# A nanobody interface with LAMTOR5

The target was vertebrate LAMTOR5, a subunit of the Ragulator complex, which takes part in amino acid signalling at the lysosome. The site comprised a helical segment, a largely hydrophobic set of strands and a loop with acidic residues.

Target sequence: MESVLEKHLDDTMKSPGVMGVLCTDSHGLNLGSRGTLTEKHAGVVSVLAAQATQLSPDPMDVPVVCLESDNGNILIMKHSDITVAMHKVSS

Starting nanobody (VHH) sequence: QVQLVESGGGLVQAGGSLRLSCTASGYTESIYATAWYRQAPGKERELVAAIYKDGSTYYADSVKGRFTISRDNTKNTVSLQMDSLKPEDTAVYYCNARSVDLGRIETSKFWGQGTQVTVSS

Predicted structure:
Amino acid sequence: MESVLEKHLDDTMKSPGVMGVLCTDSHGLNLGSRGTLTEKHAGVVSVLAAQATQLSPDPMDVPVVCLESDNGNILIMKHSDITVAMHKVSS
Amino acid sequence: QVQLVESGGGLVQAGGSLRLSCTASGYTESIYATAWYRQAPGKERELVAAIYKDGSTYYADSVKGRFTISRDNTKNTVSLQMDSLKPEDTAVYYCNARSVDLGRIETSKFWGQGTQVTVSS
């Protein structure tokens, strides 16, 4: 899994306010990360995204989990057996 | 931006068939799923069938075995073949497309204007 994913991670880190990014598979395996999000977070991020899908009444929905804190926001989404997390500064 | 145009609705007798079509235009590469919803008067809109980018499908229990969703990628068209129609299938049918931007962690929904299906007894 080569330069395409790594380039997307690098490009994501260039977006304003992004401090970290992490991508995992459906089993919580770290597929790549940058910045404040690391392999240590892959398991918990994957679990949070998977559990969040159970809250949606419409099976077509792809929920976004947003964790707000004094250290910014962590956005988490699962799509197509890939989970992406992004750590952003607060607006 | 994605635009959806439905066609194929109409009046049909019970036991008959109709084929609905939904043609997408615009930034269609980000669409991960296309679905048909329906809404009868006085009822909530309900999911009828969906087809995902990987080809997997979903059907509501009320239509399984009678409806078939399919996709033609060369025409950016998703179709719903509706066979063995019943009066309770009478509704406005809406095409819905769902997209995701993983880099921004954003989702979007796009709706067509709807097409009337009326099944007479």

Residues were numbered sequentially along each chain, without an antibody numbering scheme. All structures and binding effects described here were computed predictions, not experimental measurements.

In the starting design, the binder's Tyr32, Ala35, Tyr37, Leu47, Ala50 and Arg98 gathered around the target loop from Asp58 to Val62, while its CDR3 residues Val100, Leu102 and Ile105 lay across the strands. Each design was made from the best one so far, called the parent, and compared with it.

## CDR3 at the target's helix and strands

The first design carried G103W, at a CDR3 glycine that only grazed target Thr12 and Met86. The change was predicted to make binding much stronger, and this design became the parent. Trp103 lay against target Leu5, His8 and Leu9 in the helix and Cys23 and Val84 in the strands, while binder Thr107 lost its contact with target Val62. The indole probably filled a mostly hydrophobic space that glycine had left empty.

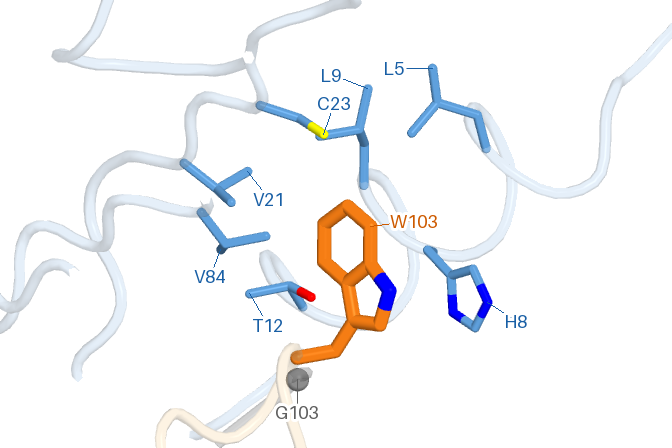
G103W is shown among target Leu5, His8, Leu9, Cys23 and Val84, with the old residue in gray, the new side chain in orange and target residues in blue. Throughout, dashed lines are the polar contacts of just the one model drawn; the text follows the consensus of the predictions, so the two can differ.

W103M replaced the tryptophan spanning the helix and strands with a flexible hydrophobic side chain. Against the parent, its computed binding was worse. Met103 kept target His8, Leu9 and Cys23 but no longer reached Leu5 or Val84, and binder Leu102 gained target His79. Methionine apparently covered the space less fully than a broad, rigid ring.

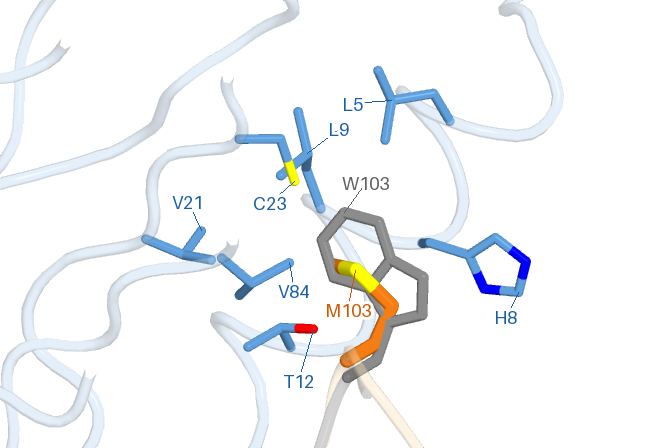
W103M is shown with target Leu5, His8, Leu9, Cys23 and Val84.

The next design combined R98I, V100L and L102F. In the parent, Arg98 formed salt bridges with target Asp58 and Asp61 and rested on Met60, Val100 touched target Met77 and His79, and Leu102 touched target Met77, Ile82 and Val84. The variant's predicted affinity decreased. Ile98 kept only target Met60, Leu100 kept valine's partners, and Phe102 added target His79 and Thr83. Among other shifts around the loop, binder Tyr32 lost its hydrogen bond to the backbone of target Met60. The missing salt bridges were a plausible cause, though no change was tested alone.

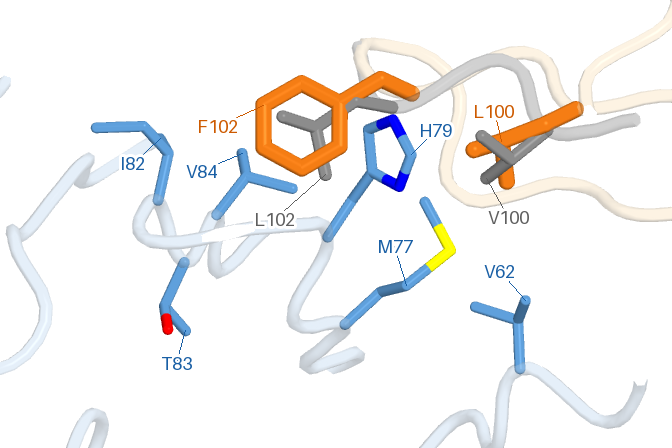
L102F and V100L are shown with target Val62, Met77, His79, Ile82, Thr83 and Val84.

W103V put a short, branched side chain in place of the ring that touched target Leu5, His8, Leu9, Cys23 and Val84. In the predictions, the change seemed to hurt. Val103 rested only on target Thr12, and binder Leu102 lost target Ile82, although binder Thr107 regained target Val62. Hydrophobic character was probably insufficient without reach.

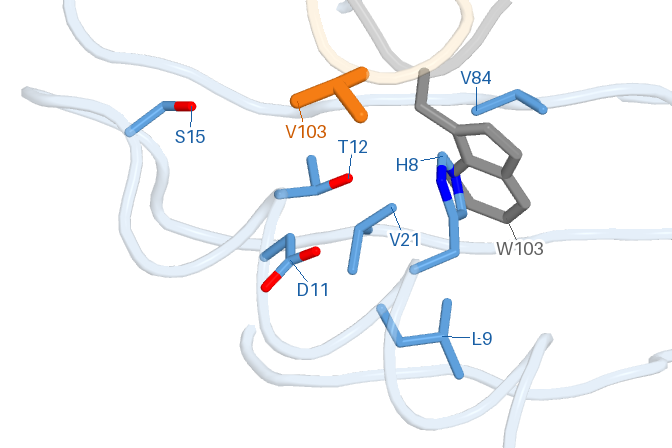
W103V is shown with target His8, Leu9, Thr12, Val21 and Val84.

## CDR3 around target Met77 and His79

L102V shortened the binder residue lying on target Met77, Ile82 and Val84. Predicted affinity came out essentially flat, and the parent was retained. Val102 kept those partners and added target His79, while binder Trp103 picked up target Ile82. The patch appeared to accept a smaller aliphatic residue without benefiting from it.

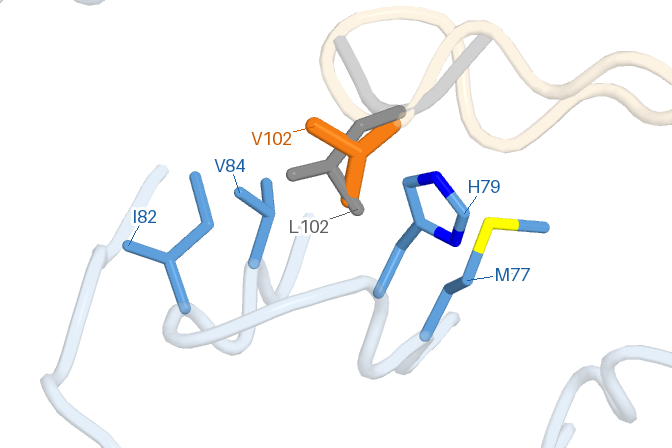
L102V is shown with target Met77, His79, Ile82 and Val84.

V100N introduced an amide where valine had touched target Met77 and His79. It was predicted to make binding weaker. Asn100 kept both contacts and formed a hydrogen bond to that histidine. The bond probably did not repay the cost of removing water from a polar group next to a methionine.

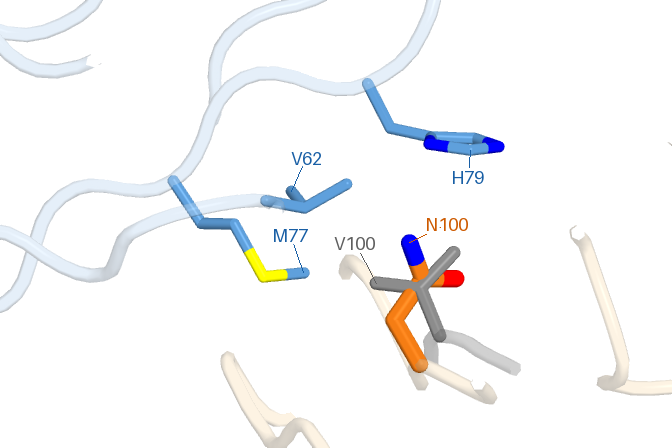
V100N is shown with target Val62, Met77 and His79.

R98Y, V100I and R104N were made together. Arg98 had paired with target Asp58 and Asp61 and touched Met60, Val100 had lain on target Met77 and His79, and Arg104 had only brushed target Met86. Relative to the parent, modelled binding was worse. Tyr98 retained target Met60 without the salt bridges, Ile100 kept valine's contacts, and Asn104 made only glancing contact with target Ser15 and Met86. Lost charge pairing was again the likeliest explanation, but the other changes could have contributed.

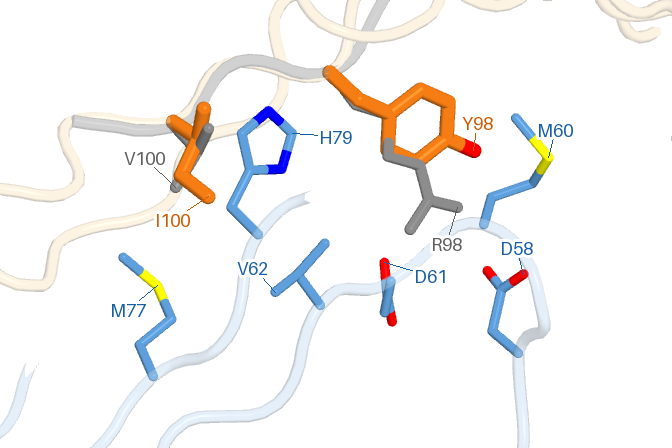
R98Y and V100I are shown with target Asp58, Met60, Asp61, Met77 and His79.

L102M exchanged the leucine on target Met77, Ile82 and Val84 for an unbranched side chain. The change seemed to do little to predicted binding and was not kept. Met102 held the same partners and added target His79. As with valine, this suggested that the exact shape of a moderately sized hydrophobic residue mattered little here.

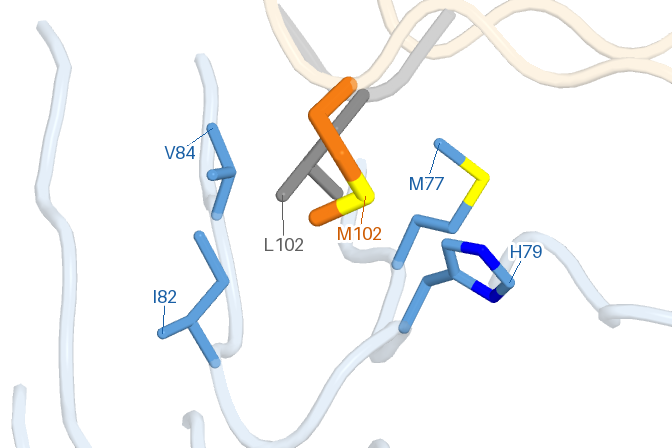
L102M is shown with target Met77, His79, Ile82 and Val84.

V100Q placed a longer amide at the valine facing target Met77 and His79. The variant's computed affinity decreased. Gln100 kept both contacts and hydrogen-bonded to the histidine. Binder Arg98 also gained a hydrogen bond to the backbone of target Met60, and binder Leu102 reached target His79. Together with asparagine, this pointed to a preference for nonpolar character at position 100 that extra hydrogen bonds did not offset.

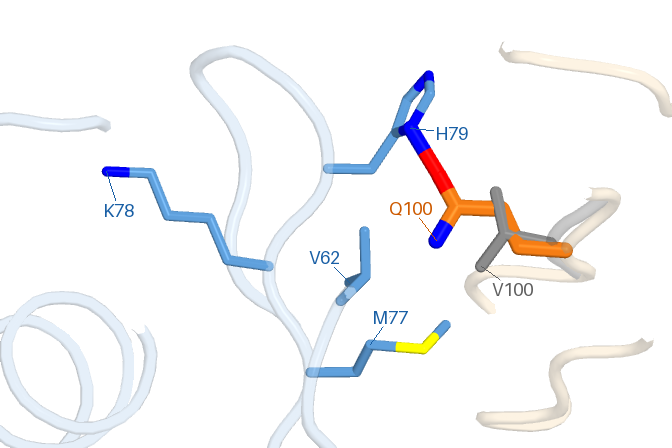
V100Q is shown with target Val62, Met77, Lys78 and His79.

## CDR1 and CDR3 across the site

Another design combined A33T, T34N and V100T. Ala33 and Thr34 in CDR1 had barely reached target Met60, while Val100 had contacted target Met77 and His79. Predicted affinity went down. Thr33 settled against target Met60, Asn34 had no stable target contact, and Thr100 kept target His79 but lost Met77. The result fitted a penalty for polarity at position 100, although the CDR1 changes could not be excluded as causes.

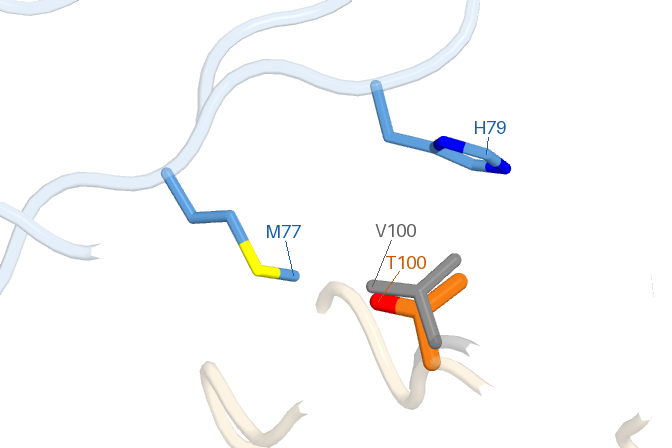
V100T is shown with target Met77 and His79.

W103S substituted a small polar residue for the tryptophan lying against the target's helix, Cys23 and Val84. It made predicted binding weaker. Ser103 only skimmed target His8, Thr12 and Met86. Binder Leu102 lost target Ile82, and binder Thr107 regained target Val62. Like methionine and valine, serine probably left uncovered some of the surface that tryptophan had buried.

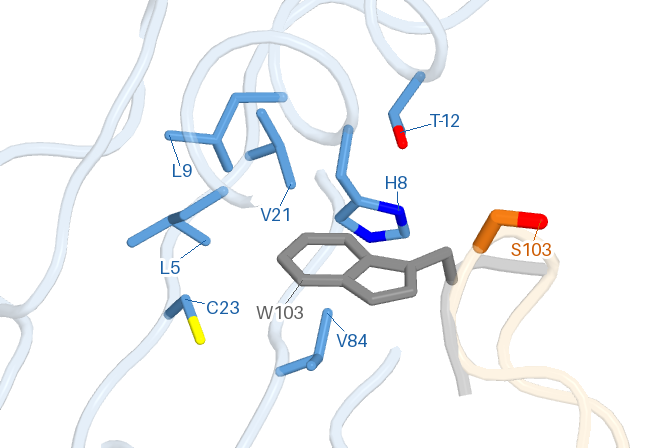
W103S is shown with target Leu5, His8, Leu9, Thr12, Cys23 and Val84.

## CDR2 at the target loop, with CDR3

Y52W, Y58H and V100L were introduced together. In CDR2, Tyr52 had lightly touched target Pro59 and Met60 and Tyr58 had lacked a stable contact, while Val100 in CDR3 had lain on target Met77 and His79. Against the parent, computed binding was better, and all three changes were carried forward. Trp52 packed against target Pro59 and Met60, His58 met target Pro59, and Leu100 added target Val62. Binder Ala33 also gained target Met60, while binder Ile105 lost target Met77. Fuller enclosure of the loop was a likely reason, but no single change could be credited.

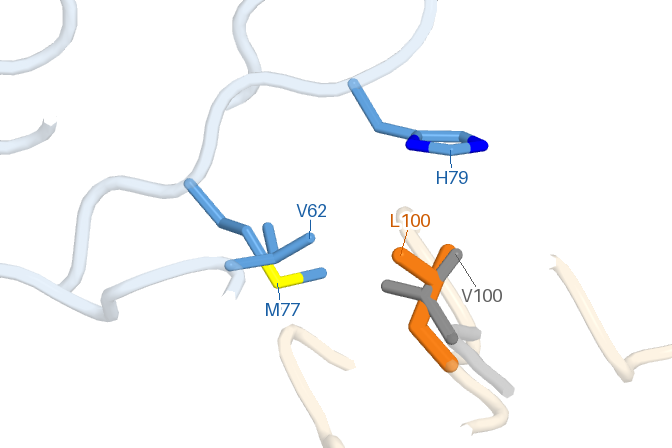
V100L is shown with target Val62, Met77 and His79.

W52F reduced the size of the ring resting on target Pro59 and Met60 in the new parent. Predicted affinity was roughly maintained, and tryptophan stayed. Phe52 kept both partners, though binder Ala50 lost target Met60. A smaller aromatic ring appeared sufficient to cover this part of the loop.

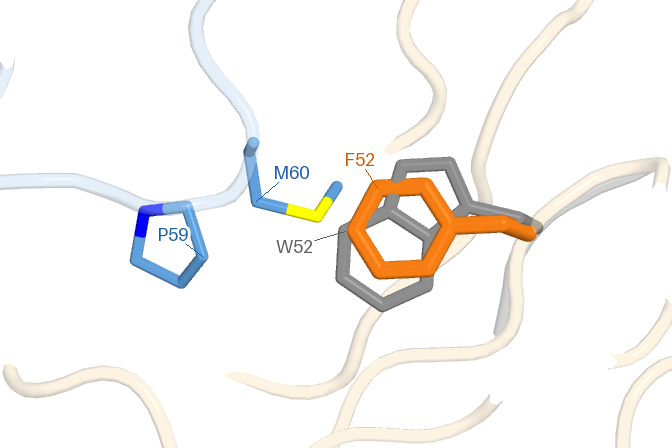
W52F is shown with target Pro59 and Met60.

W52I, R98Y and W103A altered the ring on target Pro59 and Met60, the arginine paired with target Asp58 and Asp61, and the ring between the target's helix and strands. Together they seemed to hurt predicted binding severely. The binder could not be placed reliably, so no new contacts could be assigned. Weakening the hold on the loop and the helix at once was a plausible cause.

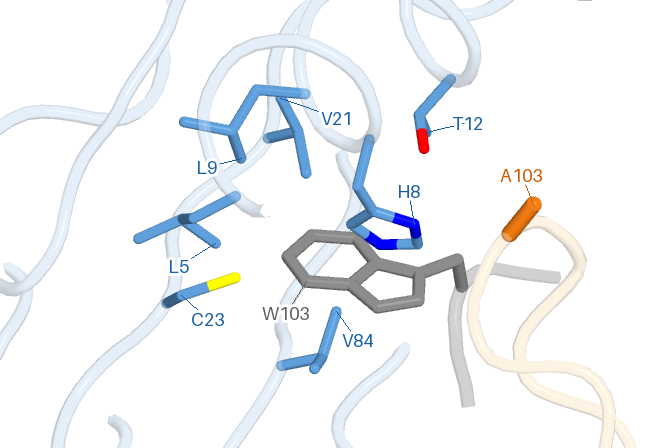
W103A is shown with target Leu5, His8, Leu9, Cys23 and Val84.

W52Y, L102W and W103N also came as a set. Trp52 had covered target Pro59 and Met60, Leu102 had touched target Met77, Ile82 and Val84, and Trp103 had bridged the helix and strands. Predicted affinity fell sharply. The modelled pose was too uncertain for contacts to explain the result. Loss of Trp103 was a reasonable suspect given the earlier single changes, but the effects of Tyr52 and the bulky Trp102 remained unresolved.

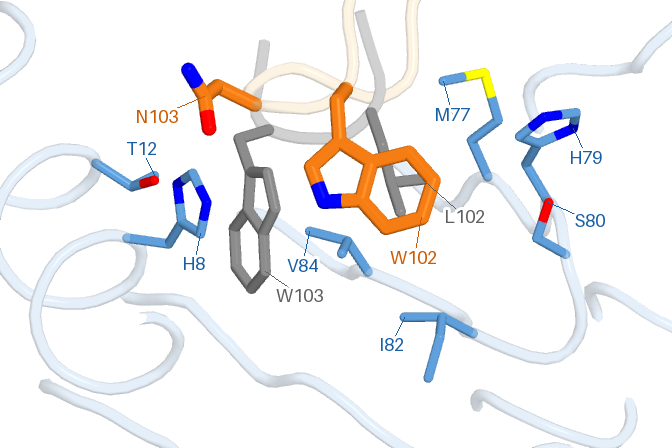
W103N and L102W are shown with the variant laid onto the parent's pose, near target His8, Thr12, Met77, His79, Ile82 and Val84.

## Binder residues beside target Met60 and Val62

A33G removed the CDR1 methyl group that rested on target Met60. It was predicted to make binding stronger, and this design became the parent. Gly33 scarcely touched that methionine, so the contacts did not explain the gain. Glycine may have eased crowding or allowed a more favorable backbone conformation.

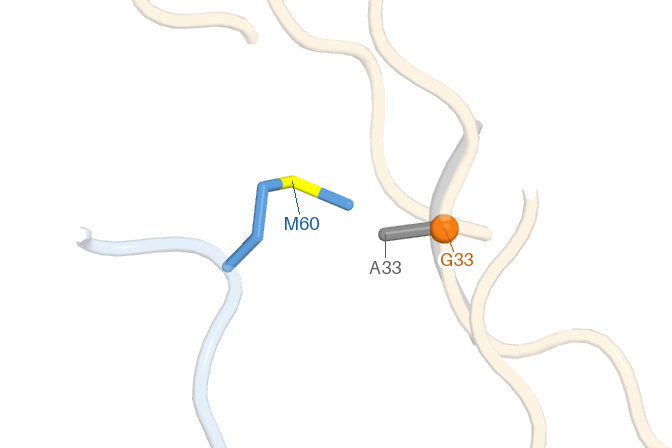
A33G is shown with target Met60.

T107G removed a CDR3 side chain that only grazed target Val62 and Met77. Compared with the parent, modelled binding was worse. Gly107 made no stable target contact, and binder Ile105 lost target Ile76 and Ala85. Threonine may have helped to hold CDR3 in a shape that seated Ile105 on the strands.

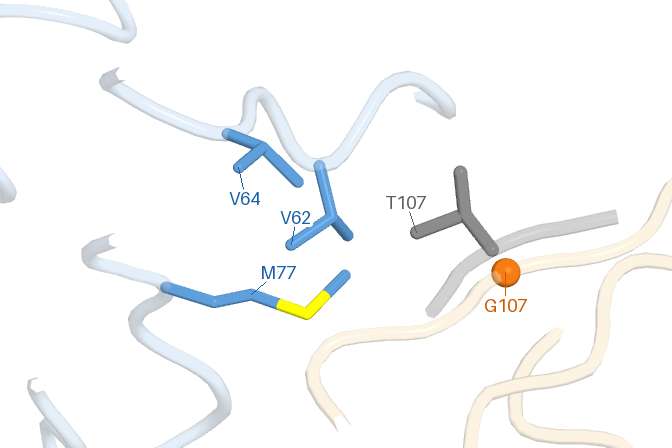
T107G is shown with target Val62, Val64 and Met77.

## The complete interface

The best design carried A33G, Y52W, Y58H, V100L and G103W. It was predicted to bind far better than the starting nanobody, and its interface was modelled with confidence.

Final sequence: QVQLVESGGGLVQAGGSLRLSCTASGYTESIYGTAWYRQAPGKERELVAAIWKDGSTHYADSVKGRFTISRDNTKNTVSLQMDSLKPEDTAVYYCNARSLDLWRIETSKFWGQGTQVTVSS

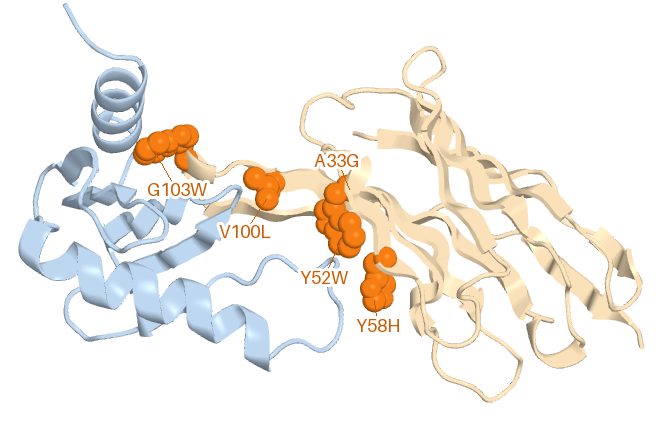
The whole final complex is shown with the target in pale blue, the binder in pale orange and the side chains that differ from the start as orange spheres.

The predictions favored a binder that covered the target's helix and strands with hydrophobic CDR3 residues. The clearest preference was for tryptophan at binder position 103, where glycine, methionine, valine and serine all fared worse. Position 100 suited a nonpolar residue such as leucine or valine, and position 102 accepted leucine, valine or methionine. Binder Ile105 contacted the strands broadly, although it was never varied.

At the target loop, the favored designs paired binder Arg98 with target Asp58 and Asp61, and surrounded target Pro59 and Met60 with tryptophan or phenylalanine at binder position 52, histidine at 58 and glycine at 33. The support for binder Arg98 and His58 came only from combined changes, and the binder's unchanged Tyr32 and Tyr37 supplied hydrogen bonds. The predictions argued against shrinking Trp103, placing polar residues at position 100 even when they gained a hydrogen bond, replacing Thr107 with glycine and, less certainly, giving up the charge at position 98.